# Tuning a minibinder against HybE, one swap at a time

The target is HybE, a [NiFe]-hydrogenase assembly chaperone from Thiotrichaceae.

Target sequence: MPNEPRVALLVDYFQRIAETQMRDVPILNPQLHVQAIDFQPLADQTWLGVLLTPWFMNLIWLTQVQEAFQLGESRDLQLDSGTYSLQLNYADGIGSFYSASLFSPVLQFTDQATAVLVGEQVLQQLLTPSHNSAAQTSAAKSAKLSRRDFLRGQFS

Starting design: MSEEARRIRRRLLELARRLGMNGDLNRALYYALINPNDPEGREIFRLFRQLFRMGVSPEEIFREAQ

Predicted structure:
């Protein structure tokens, strides 16, 4: 099966941070470890998945083209559930990618299996059409403006 | 939290706003960790470490700024 090599690089990158800069920091959940959750290709050959660490759970979007990093840049991701604004990031040795916060911090999760299940459920929900029947076209325009609130409301 | 901790948190909020993060300290911490060679990132992480050492709870640190 084809794999996206940047996924392993992200895991290694954040694992190193967990073992160095973030070691013994009080916002770490000691029951968790860095894990990539359900990274999968989209129709446009980009990749989408969830990255879990002991201090955050983020949606990660890996695009095909490397972009010059500009702080504050975002890009809309169109999914079956709606359109979401993700922030441009850069990590040395990996390149550019997009992310959105799902949970930060993650102290509420009692164990790894529970956190992973939540990440799996979030991703499944994002990839499934919305049940909002009111004016799909109008909802799509609104989603481009602020689907970030949807994510905060469901998982805060 | 102490007055010193409140001062440090206010400084973090100011730095986050200057970076276009609208006072979102979760984004500020993420930025600092993925940009370890950036002077602003290093200052942000230094201030977070000060709050952590002072025993300020994650709830108090990451509470939304009005």
């Amino acid at each position: 099966m084809p794999n996206e090599p940047r996924v392993a690089l992200l895991v290694d990158y954040f694992q190193r941070i967990a073992e160095t800069q973030m070691r013994d920091v009080p916002i770490l959940n000691p029951q968790l470890h860095v894990q990539a959750i359900d990274f999968q290709p989209l129709a446009d050959q980009t990749w989408l998945g969830v990255l879990l660490t002991p201090w955050f759970m983020n949606l990660i979007w890996l695009t095909q083209v490397q972009e010059a990093f500009q702080l504050g840049e975002s890009r809309d991701l169109q999914l079956d559930s709606g359109t979401y604004s993700l922030q441009l990031n850069y990590a040395d040795g990996i390149g550019s990618f997009y992310s959105a916060s799902l949970f930060s911090p993650v102290l509420q999760f009692t164990d790894q299996a529970t956190a992973v299940l939540v990440g799996e459920q979030v991703l499944q929900q994002l990839l499934t059409p919305s049940h909002n029947s009111a004016a799909q076209t109008s909802a799509a325009k609104s989603a481009k403006l602020s689907r970030r609130d949807f994510l905060r409301g469901q998982f805060s | 939290m102490s007055e010193e901790a409140r001062r440090i948190r206010r400084r973090l909020l100011e730095l986050a706003r200057r970076l276009g993060m609208n006072g979102d300290l979760n984004r500020a911490l993420y930025y600092a960790l993925i940009n370890p060679n950036d002077p602003e990132g290093r200052e942000i992480f230094r201030l977070f470490r000060q709050l952590f050492r002072m025993g300020v709870s994650p709830e108090e640190i990451f509470r939304e700024a009005q």

The starting design is a helical minibinder of 66 residues. Its second helix lies across the target: binder Asn26 and Arg27 hydrogen-bond to target Ser104 and Gln87, while binder Tyr30, Leu33 and Ile34 cover a largely nonpolar surface that includes target Tyr13, Phe14, Ile17, Met22, Trp55 and Phe56. From the third and fourth helices, binder Phe52, Pro58 and Phe62 gather around target Ile27.

All structures and binding effects here are computed, not measured, and may be mistaken. Each variant makes one swap in the best design so far and is compared with it.

## P58S

P58S, in the binder's fourth helix, is predicted to be neutral. Proline touches target Ile27 and Leu107, while serine keeps only Ile27, suggesting that the Leu107 contact is dispensable. The starting design stays.

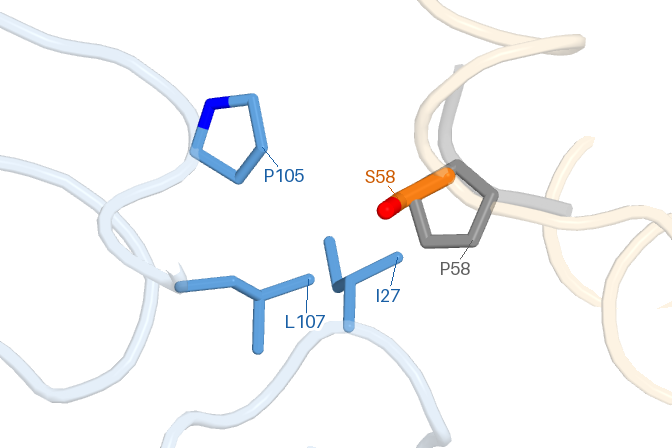
P58S near target Ile27, Pro105 and Leu107, with the old side chain gray, the new one orange and target residues blue. Throughout, dashed lines are the polar contacts of just the one model drawn; the description keeps to bonds found in a majority of the models.

## P58F

At the same position, P58F is predicted to weaken binding. The variant cannot be placed reliably on the target. Since serine is tolerated, the space beside target Ile27 and Leu107 may simply be too tight for a phenyl ring.

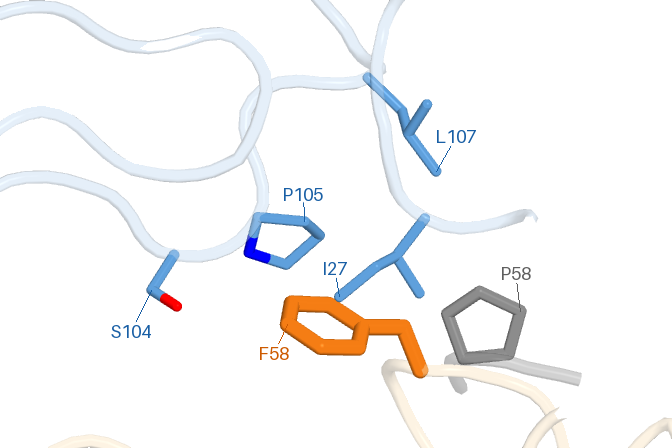
P58F near target Ile27, Ser104, Pro105 and Leu107.

## L33W

L33W, in the second helix, is expected to reduce affinity. Leucine nestles among target Ile17, Gln21, Met22 and Trp55, but with tryptophan no convincing complex emerges. The indole is probably too bulky for this hollow.

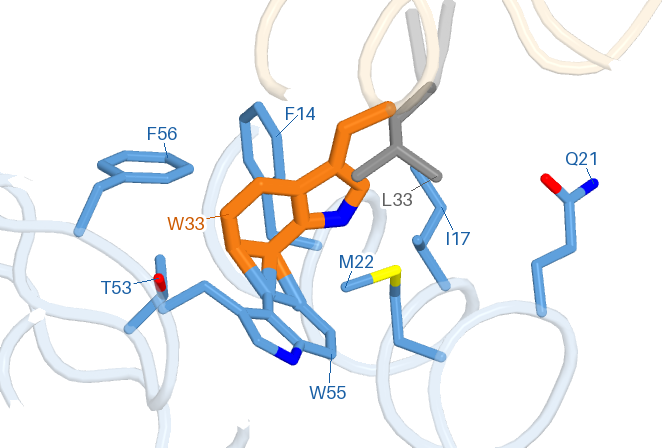
L33W among target Ile17, Gln21, Met22 and Trp55.

## R49V

The third-helix swap R49V is predicted to be deleterious. Arginine only grazes target Gln21, and the valine variant has no dependable placement. So slight a contact does not explain the result, though valine's poor fit to helices might contribute.

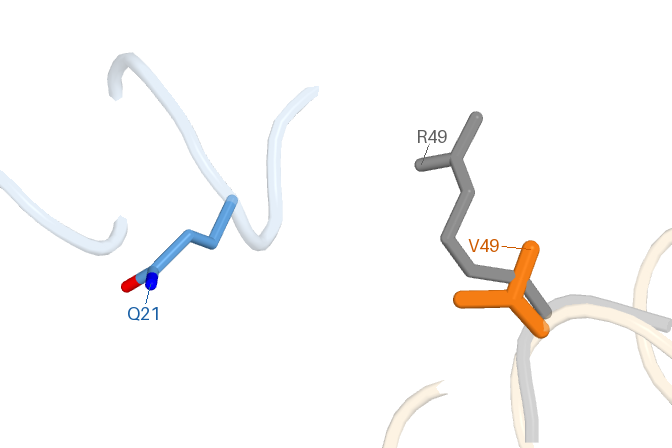
R49V beside target Gln21.

## L33K

With L33K, the design is predicted to bind worse. Leucine's fit against target Ile17, Met22 and Trp55 gives way to an uncertain binding arrangement. Burying a charged amine among these nonpolar side chains is likely costly.

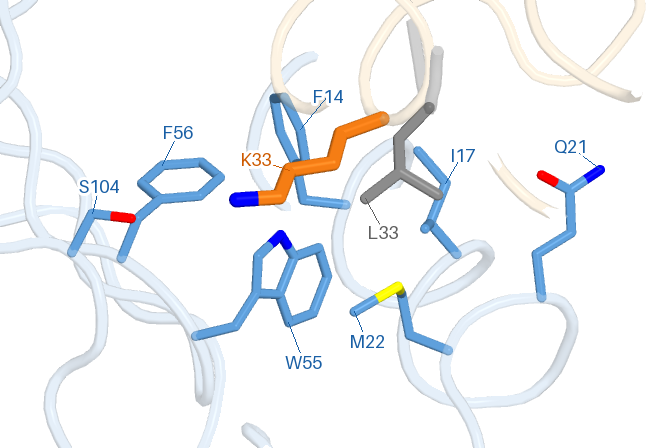
L33K among target Ile17, Gln21, Met22 and Trp55.

## F62V

F62V, in the fourth helix, is predicted to weaken binding. Phenylalanine rests against target Ile27, and with valine the binder's position becomes unclear. The shorter side chain may fail to reach Ile27 or leave a gap between the binder's own helices.

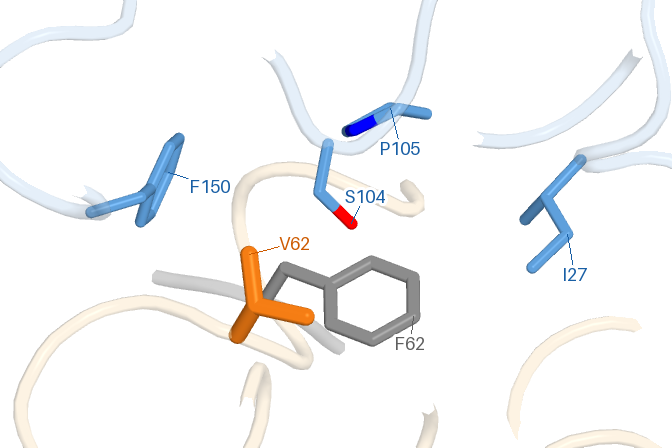
F62V near target Ile27, Ser104 and Pro105.

## L33V

L33V is expected to leave affinity about the same. Valine keeps leucine's contacts with target Ile17 and Met22 but loses Gln21 and Trp55. A compact nonpolar side chain seems sufficient here, even if it fills less of the hollow. Leu33 stays.

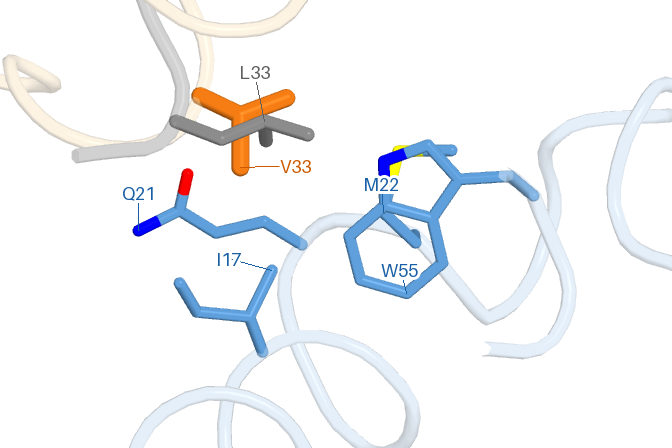
L33V among target Ile17, Gln21, Met22 and Trp55.

## I34A

I34A, at the end of the second helix, is predicted to be deleterious. Isoleucine touches target Tyr13, Phe14 and Asn89, and its backbone hydrogen-bonds to Tyr13. The alanine variant finds no reliable fit, plausibly because a methyl group covers too little of the aromatic surface.

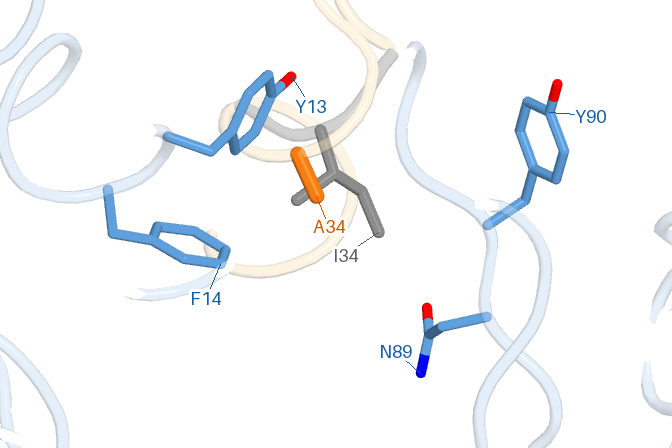
I34A near target Tyr13, Phe14 and Asn89.

## L33R

L33R is expected to reduce affinity. No trustworthy placement is found once arginine replaces leucine among target Ile17, Met22 and Trp55. Together with lysine, tryptophan and valine, this suggests a site that accepts modest aliphatic side chains and resists charge or bulk.

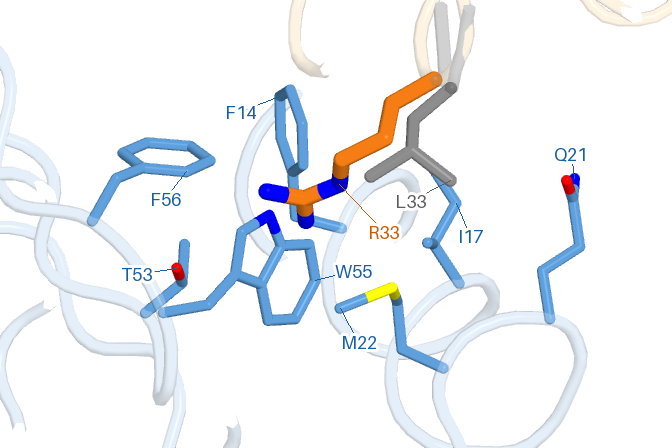
L33R, laid onto the earlier design's pose, among target Ile17, Met22 and Trp55.

## L29P

The L29P variant is predicted to bind worse. Leucine only brushes target Ile27, yet proline leaves the whole complex in doubt. Proline lacks the backbone NH that a helix needs, so it probably distorts the second helix, which holds much of the interface.

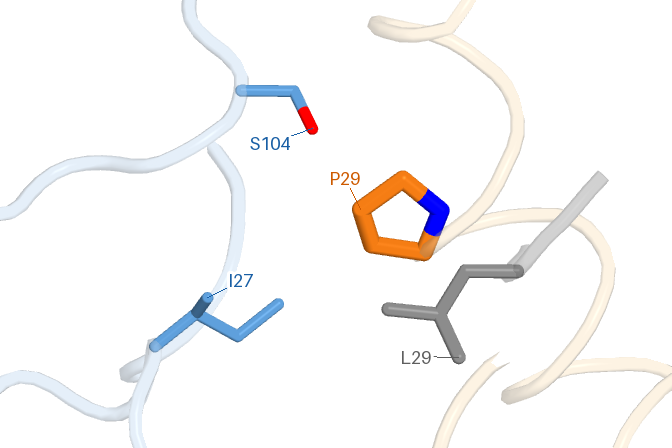
L29P near target Ile27 and Ser104.

## R27W

R27W, in the second helix, is predicted to be neutral. Like arginine, tryptophan leans against target Gln87 and hydrogen-bonds to it. Elsewhere, binder Met21 reaches target Leu71, and binder Tyr30 gains hydrogen bonds to target Asn89 and Ser99. The additions bring no clear predicted benefit, so the starting design remains the best so far.

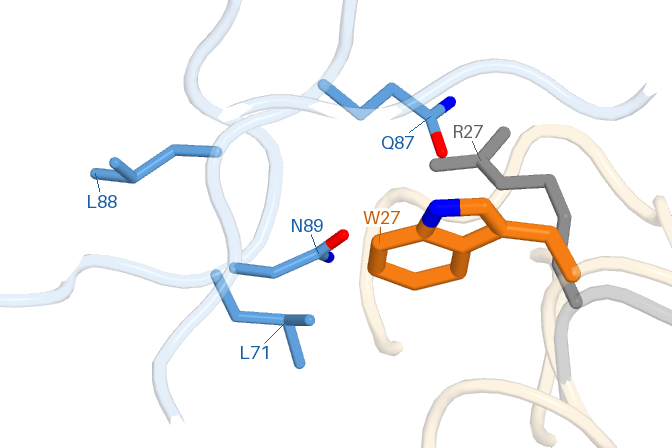
R27W near target Leu71, Gln87 and Asn89.

## Y30M

Y30M, midway along the second helix, is predicted to strengthen binding greatly. Tyrosine touches target Phe14, Phe56 and Asn89; methionine keeps the two phenylalanines and gives up Asn89. A flexible, nonpolar chain may fit these rings better than a rigid phenol whose hydroxyl needs a partner.

The surrounding contacts shift too. The backbone of binder Leu33 gains a hydrogen bond to target Gln21, and binder Pro58 reaches target Pro105. Binder Asn26 loses its snug contact and backbone bond with target Ser104, and binder Arg27 its bond to target Gln87. Y30M is carried forward in the new best design so far.

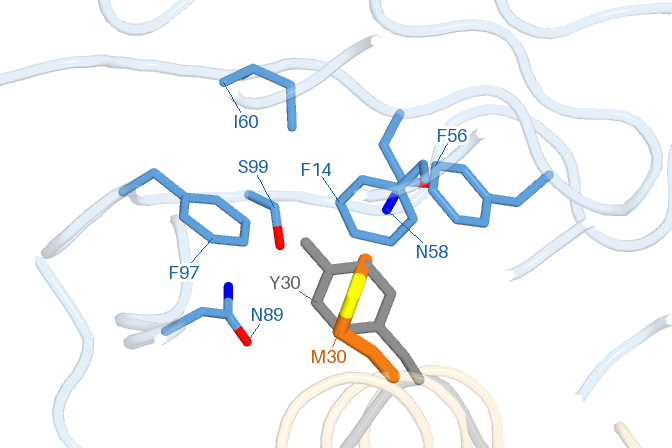
Y30M among target Phe14, Phe56, Asn89 and Phe97.

## N35M

N35M, in the loop after the second helix, is expected to reduce affinity sharply. Both side chains only skim target Tyr90, and binder Asn26 and Pro58 even regain contact with target Ser104 and Leu107, respectively. The contacts do not account for the drop; asparagine may help shape the binder's loop.

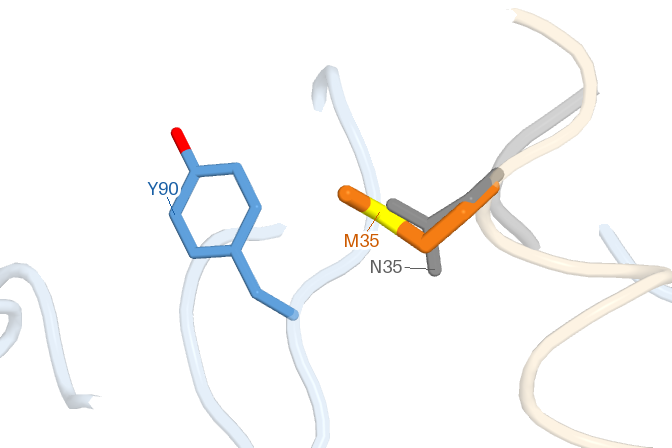
N35M beside target Tyr90.

## F52M

In the third helix, F52M is predicted to weaken binding. Both residues touch target Val25, Pro26 and Ile27, so no lost partner explains the difference. A broad, rigid ring may cover this loop more closely than a thin, mobile chain.

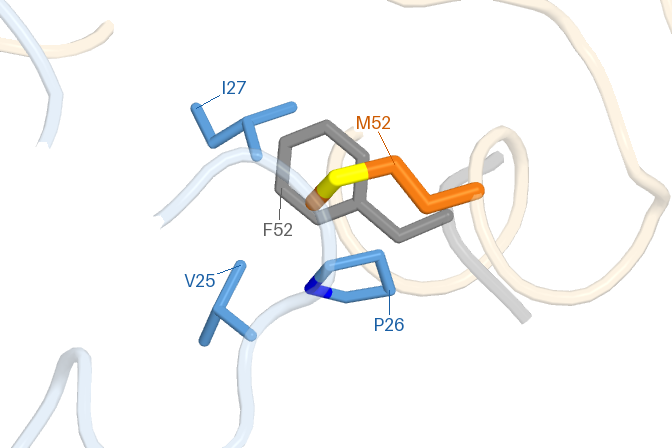
F52M against target Val25, Pro26 and Ile27.

## R27Q

R27Q is predicted to be beneficial. In the best design so far, arginine merely rests against target Gln87. Glutamine instead hydrogen-bonds to both the backbone and the side chain of target Ser99. Its shorter amide, which can donate and accept, seems well matched to this strand.

Nearby, binder Asp24 gains a hydrogen bond to target Ser101, and binder Asn26 gains bonds to target Asn58 and Ser101, while the backbone of binder Ile34 loses its bond to target Tyr13. R27Q joins Y30M in the best design so far.

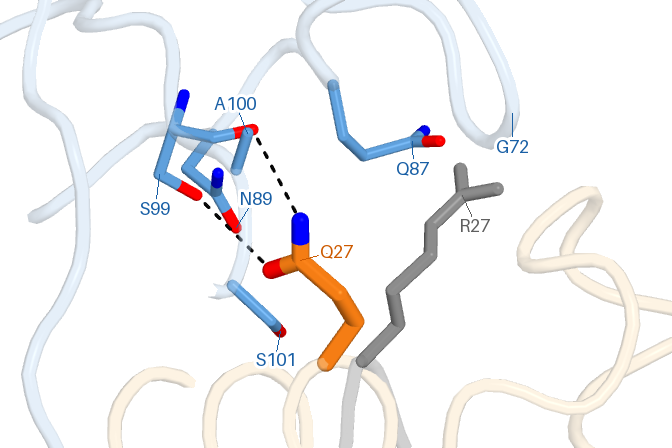
R27Q near target Gln87, Ser99 and Ser101.

## N26T

With N26T, in the second helix, the design is predicted to bind far worse. Asparagine hydrogen-bonds to target Asn58, Ser101 and Ser104; threonine still touches Ser104 but makes none of these bonds. Binder Asp24, Met30 and Glu59 also lose their contacts with target Ser101, Phe97 and Pro105, respectively. The amide appears to anchor a network that threonine's short, branched side chain cannot span.

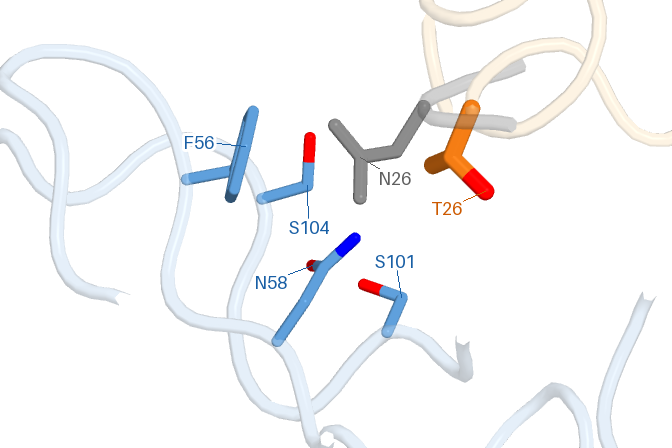
N26T among target Asn58, Ser101 and Ser104.

## I34L

I34L is predicted to be neutral. Leucine keeps isoleucine's contacts with target Tyr13 and Phe14 and adds Asn89. Given the earlier alanine result, enough nonpolar bulk seems to matter more than where the chain branches. Ile34 stays.

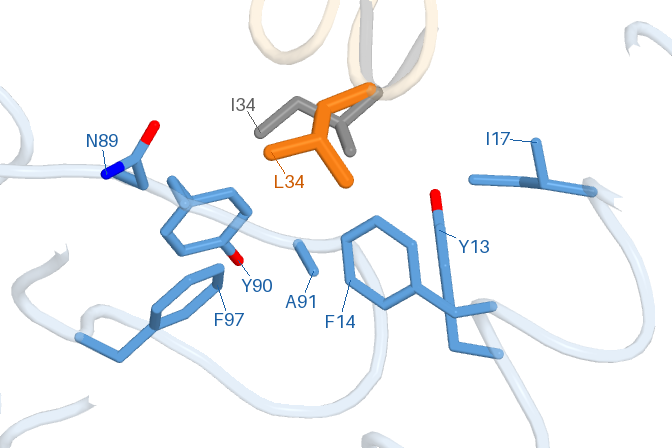
I34L near target Tyr13, Phe14 and Asn89.

## F52W

F52W is expected to make little difference to affinity. Tryptophan covers target Val25, Pro26 and Ile27, as phenylalanine does, and extends to Met22, while binder Glu64 meets target Arg148. This fits a preference for aromatic rings here, with no evident reward for extra size. Phe52 stays.

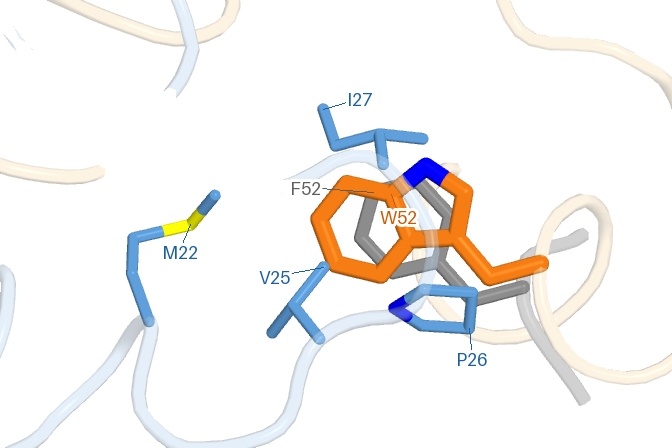
F52W against target Met22, Val25, Pro26 and Ile27.

## D24H

D24H, in the loop before the second helix, is predicted to weaken binding. Aspartate hydrogen-bonds to target Ser101, whereas histidine finds no lasting partner. Binder Asn26 loses its bond to target Asn58, and binder Gln27 trades its bonds with target Ser99 for contact with Gln87. The backbone of binder Ile34 regains its bond to target Tyr13, apparently too little to offset a loosened polar network.

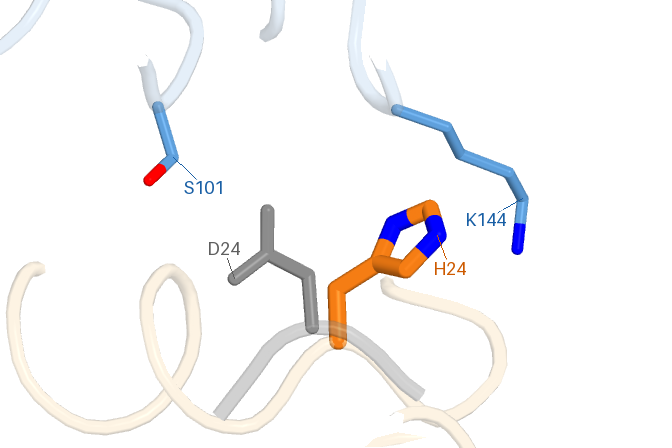
D24H near target Ser101 and Lys144.

## The final design

The best design overall carries Y30M and R27Q. It is predicted to bind far better than the starting design, and its interface is modelled with confidence.

Final sequence: MSEEARRIRRRLLELARRLGMNGDLNQALMYALINPNDPEGREIFRLFRQLFRMGVSPEEIFREAQ

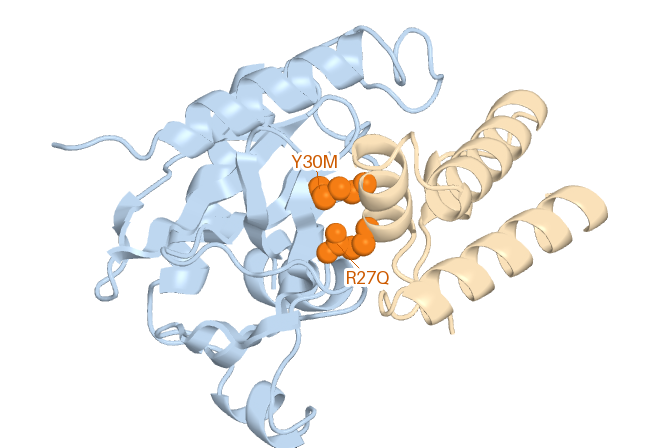
The final complex, with the target pale blue, the binder pale orange and the changed side chains as orange spheres.

## What HybE wants from a binder

The predictions favor a second helix with a nonpolar patch next to a polar one. In the nonpolar patch, they favor methionine at binder position 30 against target Phe14, Phe56 and Phe97, leucine or valine at 33 against target Ile17 and Met22, and isoleucine or leucine at 34 against target Tyr13 and Phe14. In the polar patch, they favor binder Asp24, Asn26 and Gln27, which together hydrogen-bond to target Asn58, Ser99, Ser101 and Ser104. Around target Ile27, they favor an aromatic ring at binder position 52, phenylalanine at 62 and a small residue at 58.

They argue against charge or a large ring at binder position 33, bulk at 58, trimming 34 or 62, and proline within the second helix. Binder Leu29, Asn35 and Arg49 are best kept despite their faint contacts, since a residue can matter while hardly meeting the target.